The target is a transcription initiation protein from Mucilaginibacter.

Target sequence: MKDFLLIYRADYSLLATMADDERTAMTQRYMDWVGNMAANNALVERGNRLAPTGRVVSKGDVVTNGPYTEVKEFIGGYSIIRVATYEDAVALMEGSPVFELDGKIEIREINYI

Starting minibinder sequence: SELEEKIADAKVEKNLALEDIDIYYVELAMKNYSDEVKQAYLDEASAAKKVYNAAIEALEEELEALN

A model of the two together, with the target as the first chain:
Amino acid sequence: MKDFLLIYRADYSLLATMADDERTAMTQRYMDWVGNMAANNALVERGNRLAPTGRVVSKGDVVTNGPYTEVKEFIGGYSIIRVATYEDAVALMEGSPVFELDGKIEIREINYI
Amino acid sequence: SELEEKIADAKVEKNLALEDIDIYYVELAMKNYSDEVKQAYLDEASAAKKVYNAAIEALEEELEALN
Repeated sequence: MKDFLLIYRADYSLLATMADDERTAMTQRYMDWVGNMAANNALVERGNRLAPTGRVVSKGDVVTNGPYTEVKEFIGGYSIIRVATYEDAVALMEGSPVFELDGKIEIREINYI
Repeated sequence: SELEEKIADAKVEKNLALEDIDIYYVELAMKNYSDEVKQAYLDEASAAKKVYNAAIEALEEELEALN
């Protein structure tokens, strides 16, 4: 079994513009998605949404405002799952409410040190 | 105006309360995913919407009546 970081690249500010009923329905689909992963012992950490701003620290005491702008879509949130393979991880992404926000999920294996 | 500020503040309070409810029930679903948890979420979200919307509507009626 391996741990994978799920990186949610979506604009979560869109939630603030949703109608109340649409937001509630999307939360129910999120409850379904994470609840099923947890019931199958695949969810290590639900994760959190990330604030839209941050800092980037570089060599030579250079600190710039973030997020890191060299990527096309900012990281909006994360989770950690435990499955055997990348193929298993991809299969669990089916039905994720992240896609309702026109978002993408980047999957990266965690190499513990 | 003072009333416009009160309406804006009430809308922020509503959004924060609904967000707290959302977070709580997503976390609960990770531990106990059931029809009971899903129904409890809908009931609590509906009750909060009713309370906050009534308060906002009262302020909006007061503003509309202002000359």

All structures and outcomes here are computed predictions about the binding interface, not measurements.

## K14D

What happens if K14, in the binder's first helix, becomes aspartate?

Prediction: K14D is expected to reduce affinity sharply. The lysine forms a salt bridge with target D20, whereas the variant cannot be placed reliably on the target. Replacing an attractive charge pair with two acids is the likely cause.

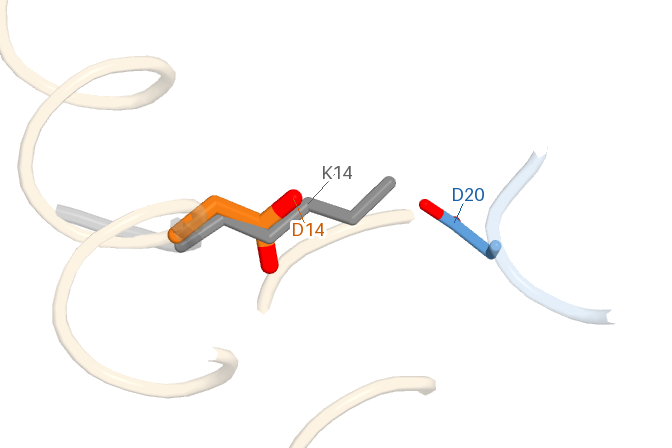
K14D is laid onto the earlier pose near target D20, with the old side chain gray, the new one orange and target residues blue. Each close-up shows one of several predicted models, with close polar atoms joined by dashes; the text goes by what most predictions agree on, which may be fewer bonds.

## Y25F

How does the first helix respond to Y25F, which removes a hydroxyl?

Prediction: A large loss of affinity is expected. Binder Y25 rests against target M31, and with phenylalanine no dependable binding arrangement emerges. Either ring should suit a methionine, so this contact does not explain the loss.

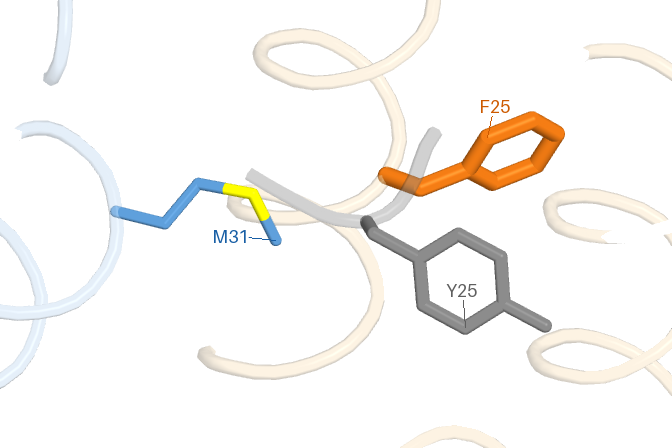
Y25F is shown with target M31.

## D22I

What does hydrophobic isoleucine do in place of D22 in the first helix?

Prediction: D22I is expected to reduce affinity greatly. Binder D22 pairs with the charge of target R23 and lies against target T27, while the variant's placement is uncertain. Isoleucine cannot form that salt bridge, which probably accounts for the drop.

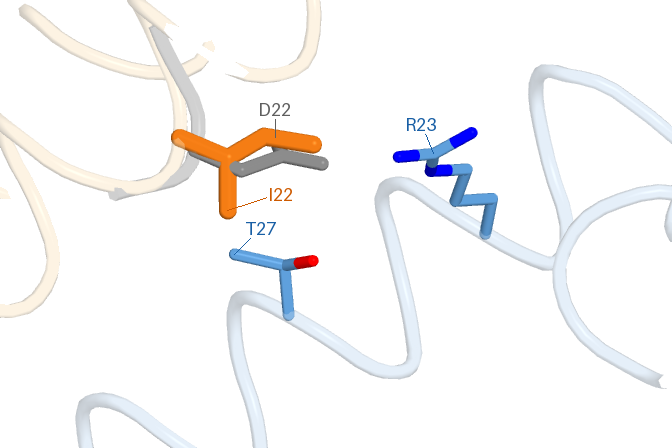
D22I is overlaid on the earlier pose beside target R23 and T27.

## Y25R

How does arginine fare at binder position 25?

Prediction: Expected affinity falls steeply with Y25R. The tyrosine's contact with target M31 gives way to a complex too uncertain to interpret. A flexible, charged side chain may be a poor partner for methionine, though phenylalanine's result shows that charge cannot be the whole story here.

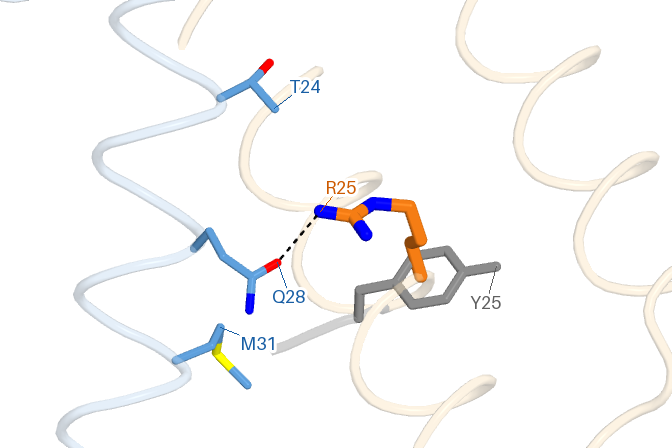
Y25R appears with target T24, Q28 and M31.

## L18I

What comes of swapping L18, in the first helix, for its isomer?

Prediction: L18I is expected to enhance affinity. The leucine only grazes target D20, whereas the isoleucine settles against target R23. Branching closer to the backbone may fit better along the arginine's nonpolar stem. L18I joins the baseline.

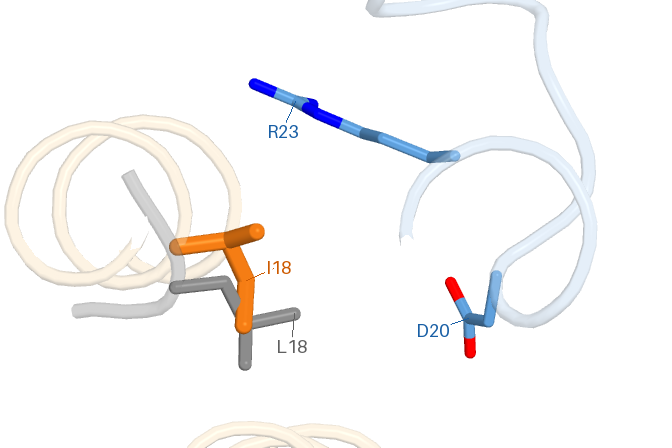
L18I is shown with target D20 and R23.

## Y33N

In the loop between the binder's helices, what is the effect of Y33N?

Prediction: A gain in affinity is expected. Binder Y33 hydrogen-bonds to target D32 and leans on D32 and G35. Asparagine keeps a hydrogen bond to D32, and also nestles against target M31 and bonds to its backbone. The short amide seems well sized to reach these polar groups. The baseline now carries L18I+Y33N.

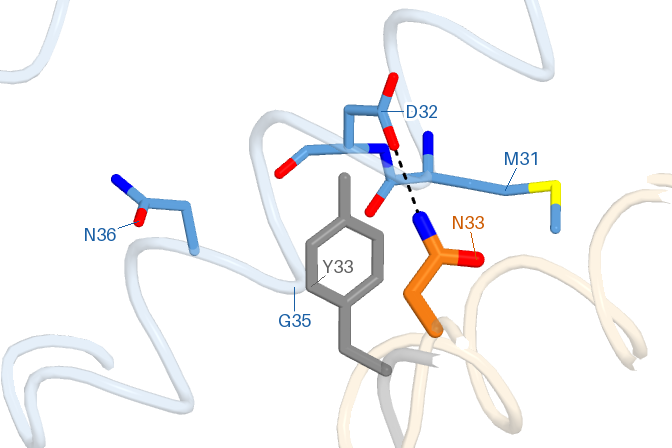
Y33N is drawn among target M31, D32, G35 and N36.

## K38R

What follows when K38, in the second helix, trades one positive side chain for another?

Prediction: K38R is expected to reduce affinity. Like the lysine, the arginine forms a salt bridge with target D32, and it also shows a backbone hydrogen bond to target Q28. These contacts do not account for the decline, although the broader arginine tip might fit less comfortably.

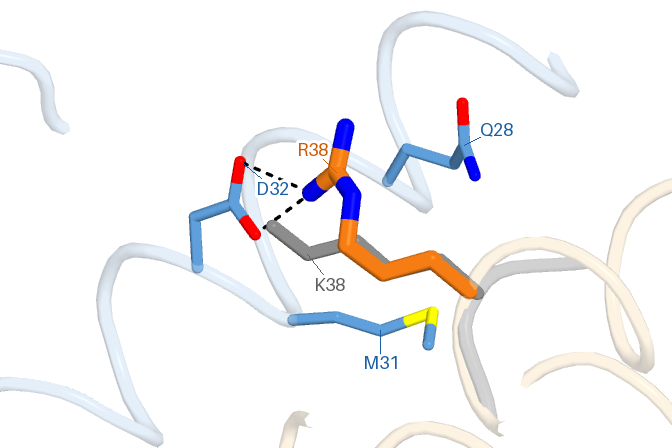
K38R is shown with target Q28, M31 and D32.

## A29S+L42P

What if A29 in the first helix becomes serine while L42 in the second becomes proline?

Prediction: Together they are expected to reduce affinity drastically. In the baseline, binder A29 touches target M31 and binder L42 touches target Q28, but the variant finds no convincing position. Serine adds polarity beside a methionine and proline tends to disrupt helices, so this pair alone cannot assign the blame.

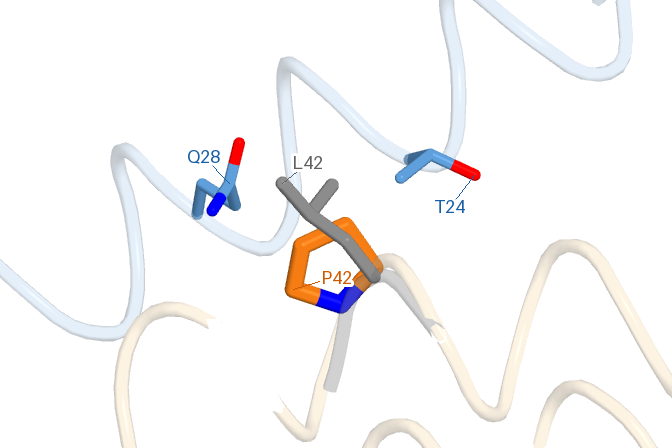
L42P from the double variant is laid onto the earlier pose near target T24 and Q28.

## L42P

What does L42P do by itself?

Prediction: Again, a large drop in affinity is expected. Binder L42 no longer offers its side chain to target Q28, and the complex is poorly defined. Proline lacks the backbone NH that a helix uses for hydrogen bonding and probably distorts the second helix. It is enough to explain the previous result, leaving the effect of A29S unknown.

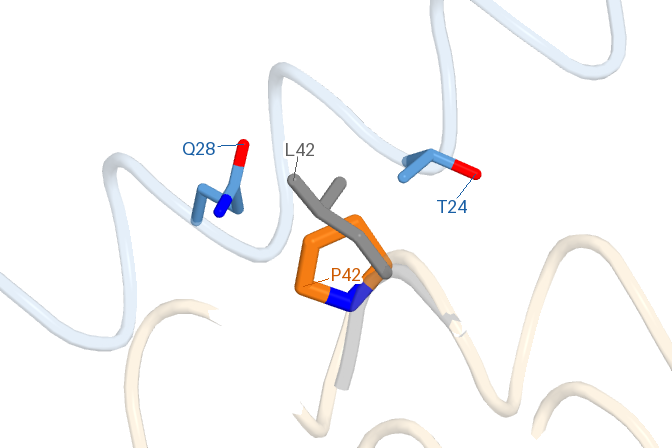
L42P alone is overlaid on the earlier pose with target T24 and Q28.

## Y25E

How does an acidic side chain perform at binder position 25?

Prediction: Y25E is expected to reduce affinity severely. Where tyrosine lies against target M31, glutamate yields no trustworthy arrangement. Aromatic, basic and acidic replacements have all fared badly, suggesting that both tyrosine's ring and its hydroxyl matter, though the hydroxyl's role remains unexplained.

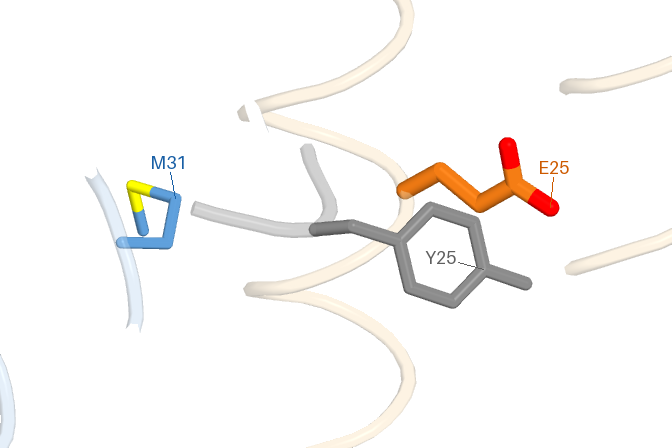
Y25E is shown beside target M31.

## K14E

What is the result of glutamate at binder position 14?

Prediction: Lower affinity is expected for K14E. The salt bridge to target D20 disappears, and E14 makes no lasting contact. Binder K49 picks up a salt bridge with D20, but binder D22 loses a hydrogen bond to target T27. As with K14D, giving up the positive charge here appears costly.

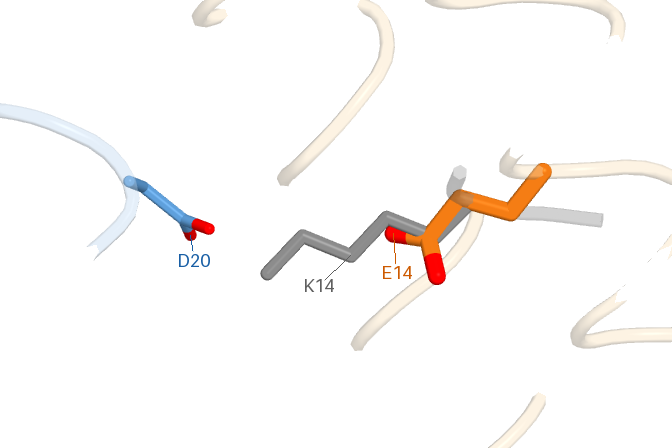
K14E is drawn with target D20.

## K14M+A45K

How does the binder fare with methionine at 14 in the first helix and lysine at 45 in the second?

Prediction: The pair is expected to reduce affinity. Binder M14 gives up the salt bridge to target D20 and finds no stable partner. Binder A45 only brushes target T24, whereas K45 forms a salt bridge with target D32, and the binder sits differently on the target. The new charge pair may favor a poorer orientation, but the two mutations' effects cannot be separated.

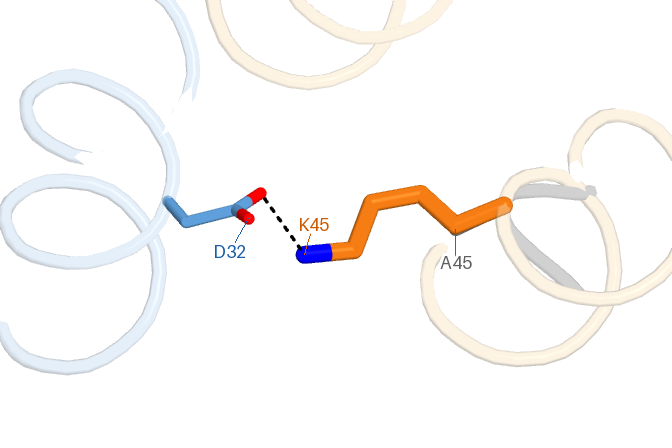
A45K is shown near target D32, with the old binder laid onto the new pose.

## K38V

What does a short, nonpolar valine do at binder position 38?

Prediction: K38V is expected to reduce affinity substantially. The salt bridge with target D32 is replaced by a contact with target Q28. Binder N33 also loses its packing against target M31 and its hydrogen bond to D32, while binder Y41 loses contact with Q28. The lysine thus seems to steady its neighbors too.

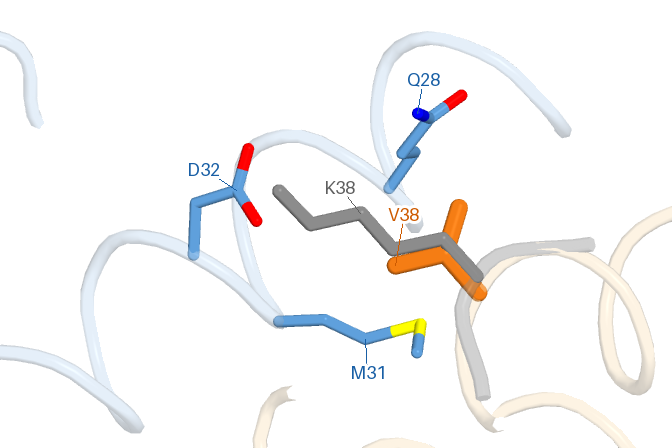
K38V appears with target Q28, M31 and D32.

## E27S

What happens when E27, in the first helix, becomes serine?

Prediction: Affinity is expected to decline with E27S. Binder E27 forms a salt bridge with R46 in a target loop, which serine scarcely reaches. Pairing with this arginine probably takes both length and negative charge.

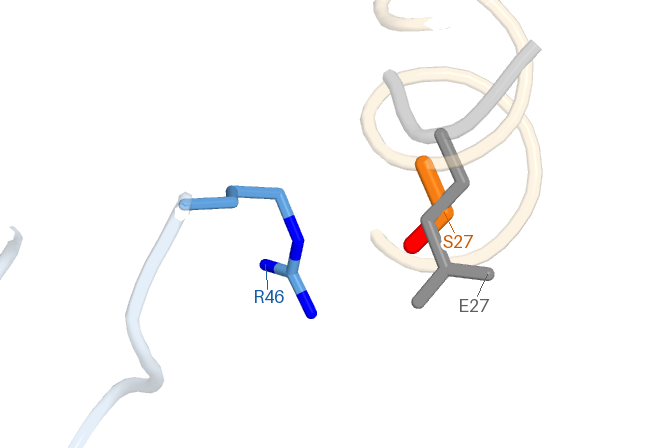
E27S is shown with target R46.

## A29W

How does tryptophan behave in place of the binder's small A29?

Prediction: A29W is expected to reduce affinity markedly. Tryptophan keeps alanine's contact with target M31 and adds a hydrogen bond to its backbone. However, binder Y25 and N33 both lose their packing against M31, and N33 loses its hydrogen bond to target D32. The bulky ring probably crowds out neighbors that contribute more than it does.

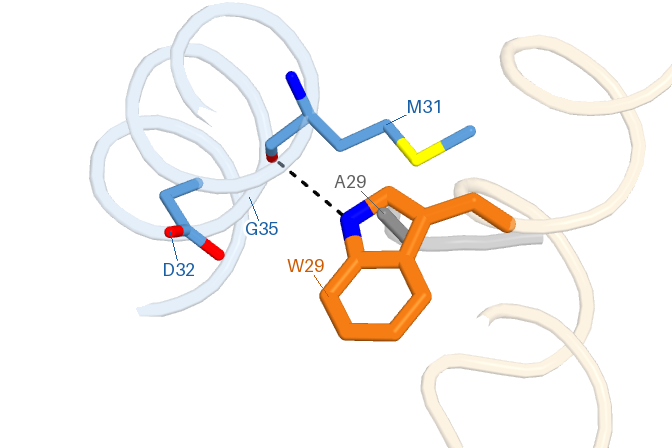
A29W is drawn with target M31, D32 and G35.

## K38Y

What is the effect of tyrosine at binder position 38?

Prediction: A major loss of affinity is expected for K38Y. Tyrosine lies against target M31 and D32 and hydrogen-bonds to D32, including its backbone, but the salt bridge is gone. As with valine, binder N33 loses its M31 packing and its hydrogen bond to D32. Both neutral replacements fare worse than arginine, suggesting that positive charge matters here, with lysine fitting best.

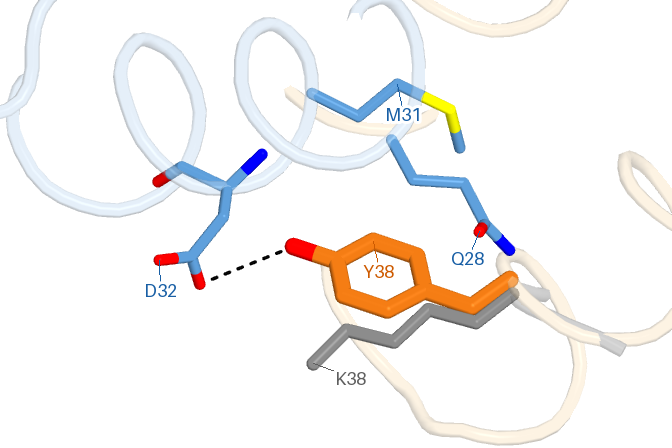
K38Y is shown with target Q28, M31 and D32.

## E19D+K49Y

What results from shortening E19 in the first helix while placing tyrosine at 49 in the second?

Prediction: E19D+K49Y is expected to enhance affinity. In the baseline, binder E19 only skims target R23, whereas D19 forms salt bridges with target R23 and R49. Binder Y49 keeps the lysine's contact with target D20 but gives up its hydrogen bond to target T24. The shorter acid may sit better between the arginines, although neither mutation is tested alone. Both join the baseline.

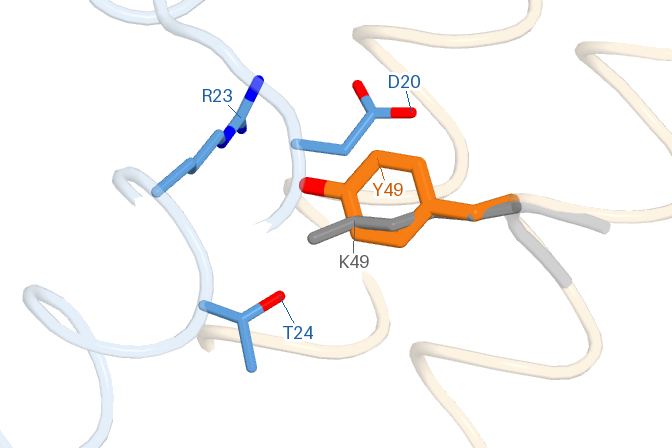
K49Y is drawn with target D20, R23 and T24.

## What the predictions favor

The best design overall is L18I+E19D+Y33N+K49Y, which is expected to enhance affinity greatly over the starting binder and has a confidently modelled interface.

Final sequence: SELEEKIADAKVEKNLAIDDIDIYYVELAMKNNSDEVKQAYLDEASAAYKVYNAAIEALEEELEALN

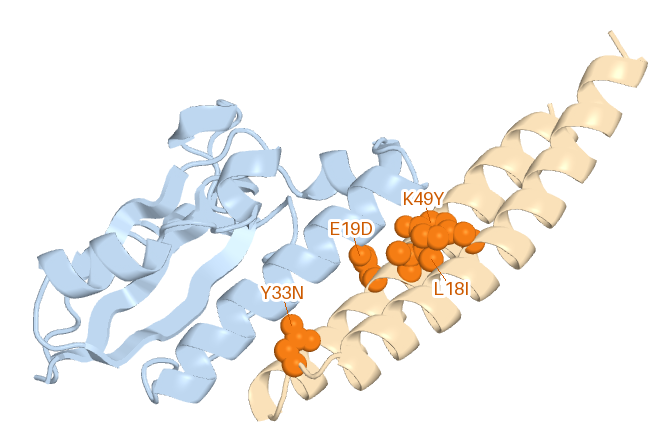
The final complex shows the target in pale blue and the binder in pale orange, with side chains that differ from the start as orange spheres.

The predictions favor a binder that matches the charges along the target's helical face and nearby loops. Lysines at binder positions 14 and 38 meet target D20 and D32. Acids at binder positions 19, 22 and 27 meet the target's arginines: D19 pairs with R23 and R49, D22 with R23, and E27 with R46. Binder I18 adds a nonpolar contact with R23.

Around target M31, the favored set is tyrosine at binder position 25, a small alanine at 29 and a compact, hydrogen-bonding asparagine at 33. Binder L42 rests against target Q28, and binder Y49 against target D20. Other contacts persist without being tested: binder V26 with target Y30, binder M30 with target V34, L43 and R46, and binder Y41 with target T24, T27, Q28 and M31.

The predictions disfavor removing or reversing the paired charges, adding bulk at binder position 29 and putting proline within the second helix. Even conservative swaps such as Y25F and K38R are expected to cost affinity, and a new contact is a poor trade when it displaces those of its neighbors.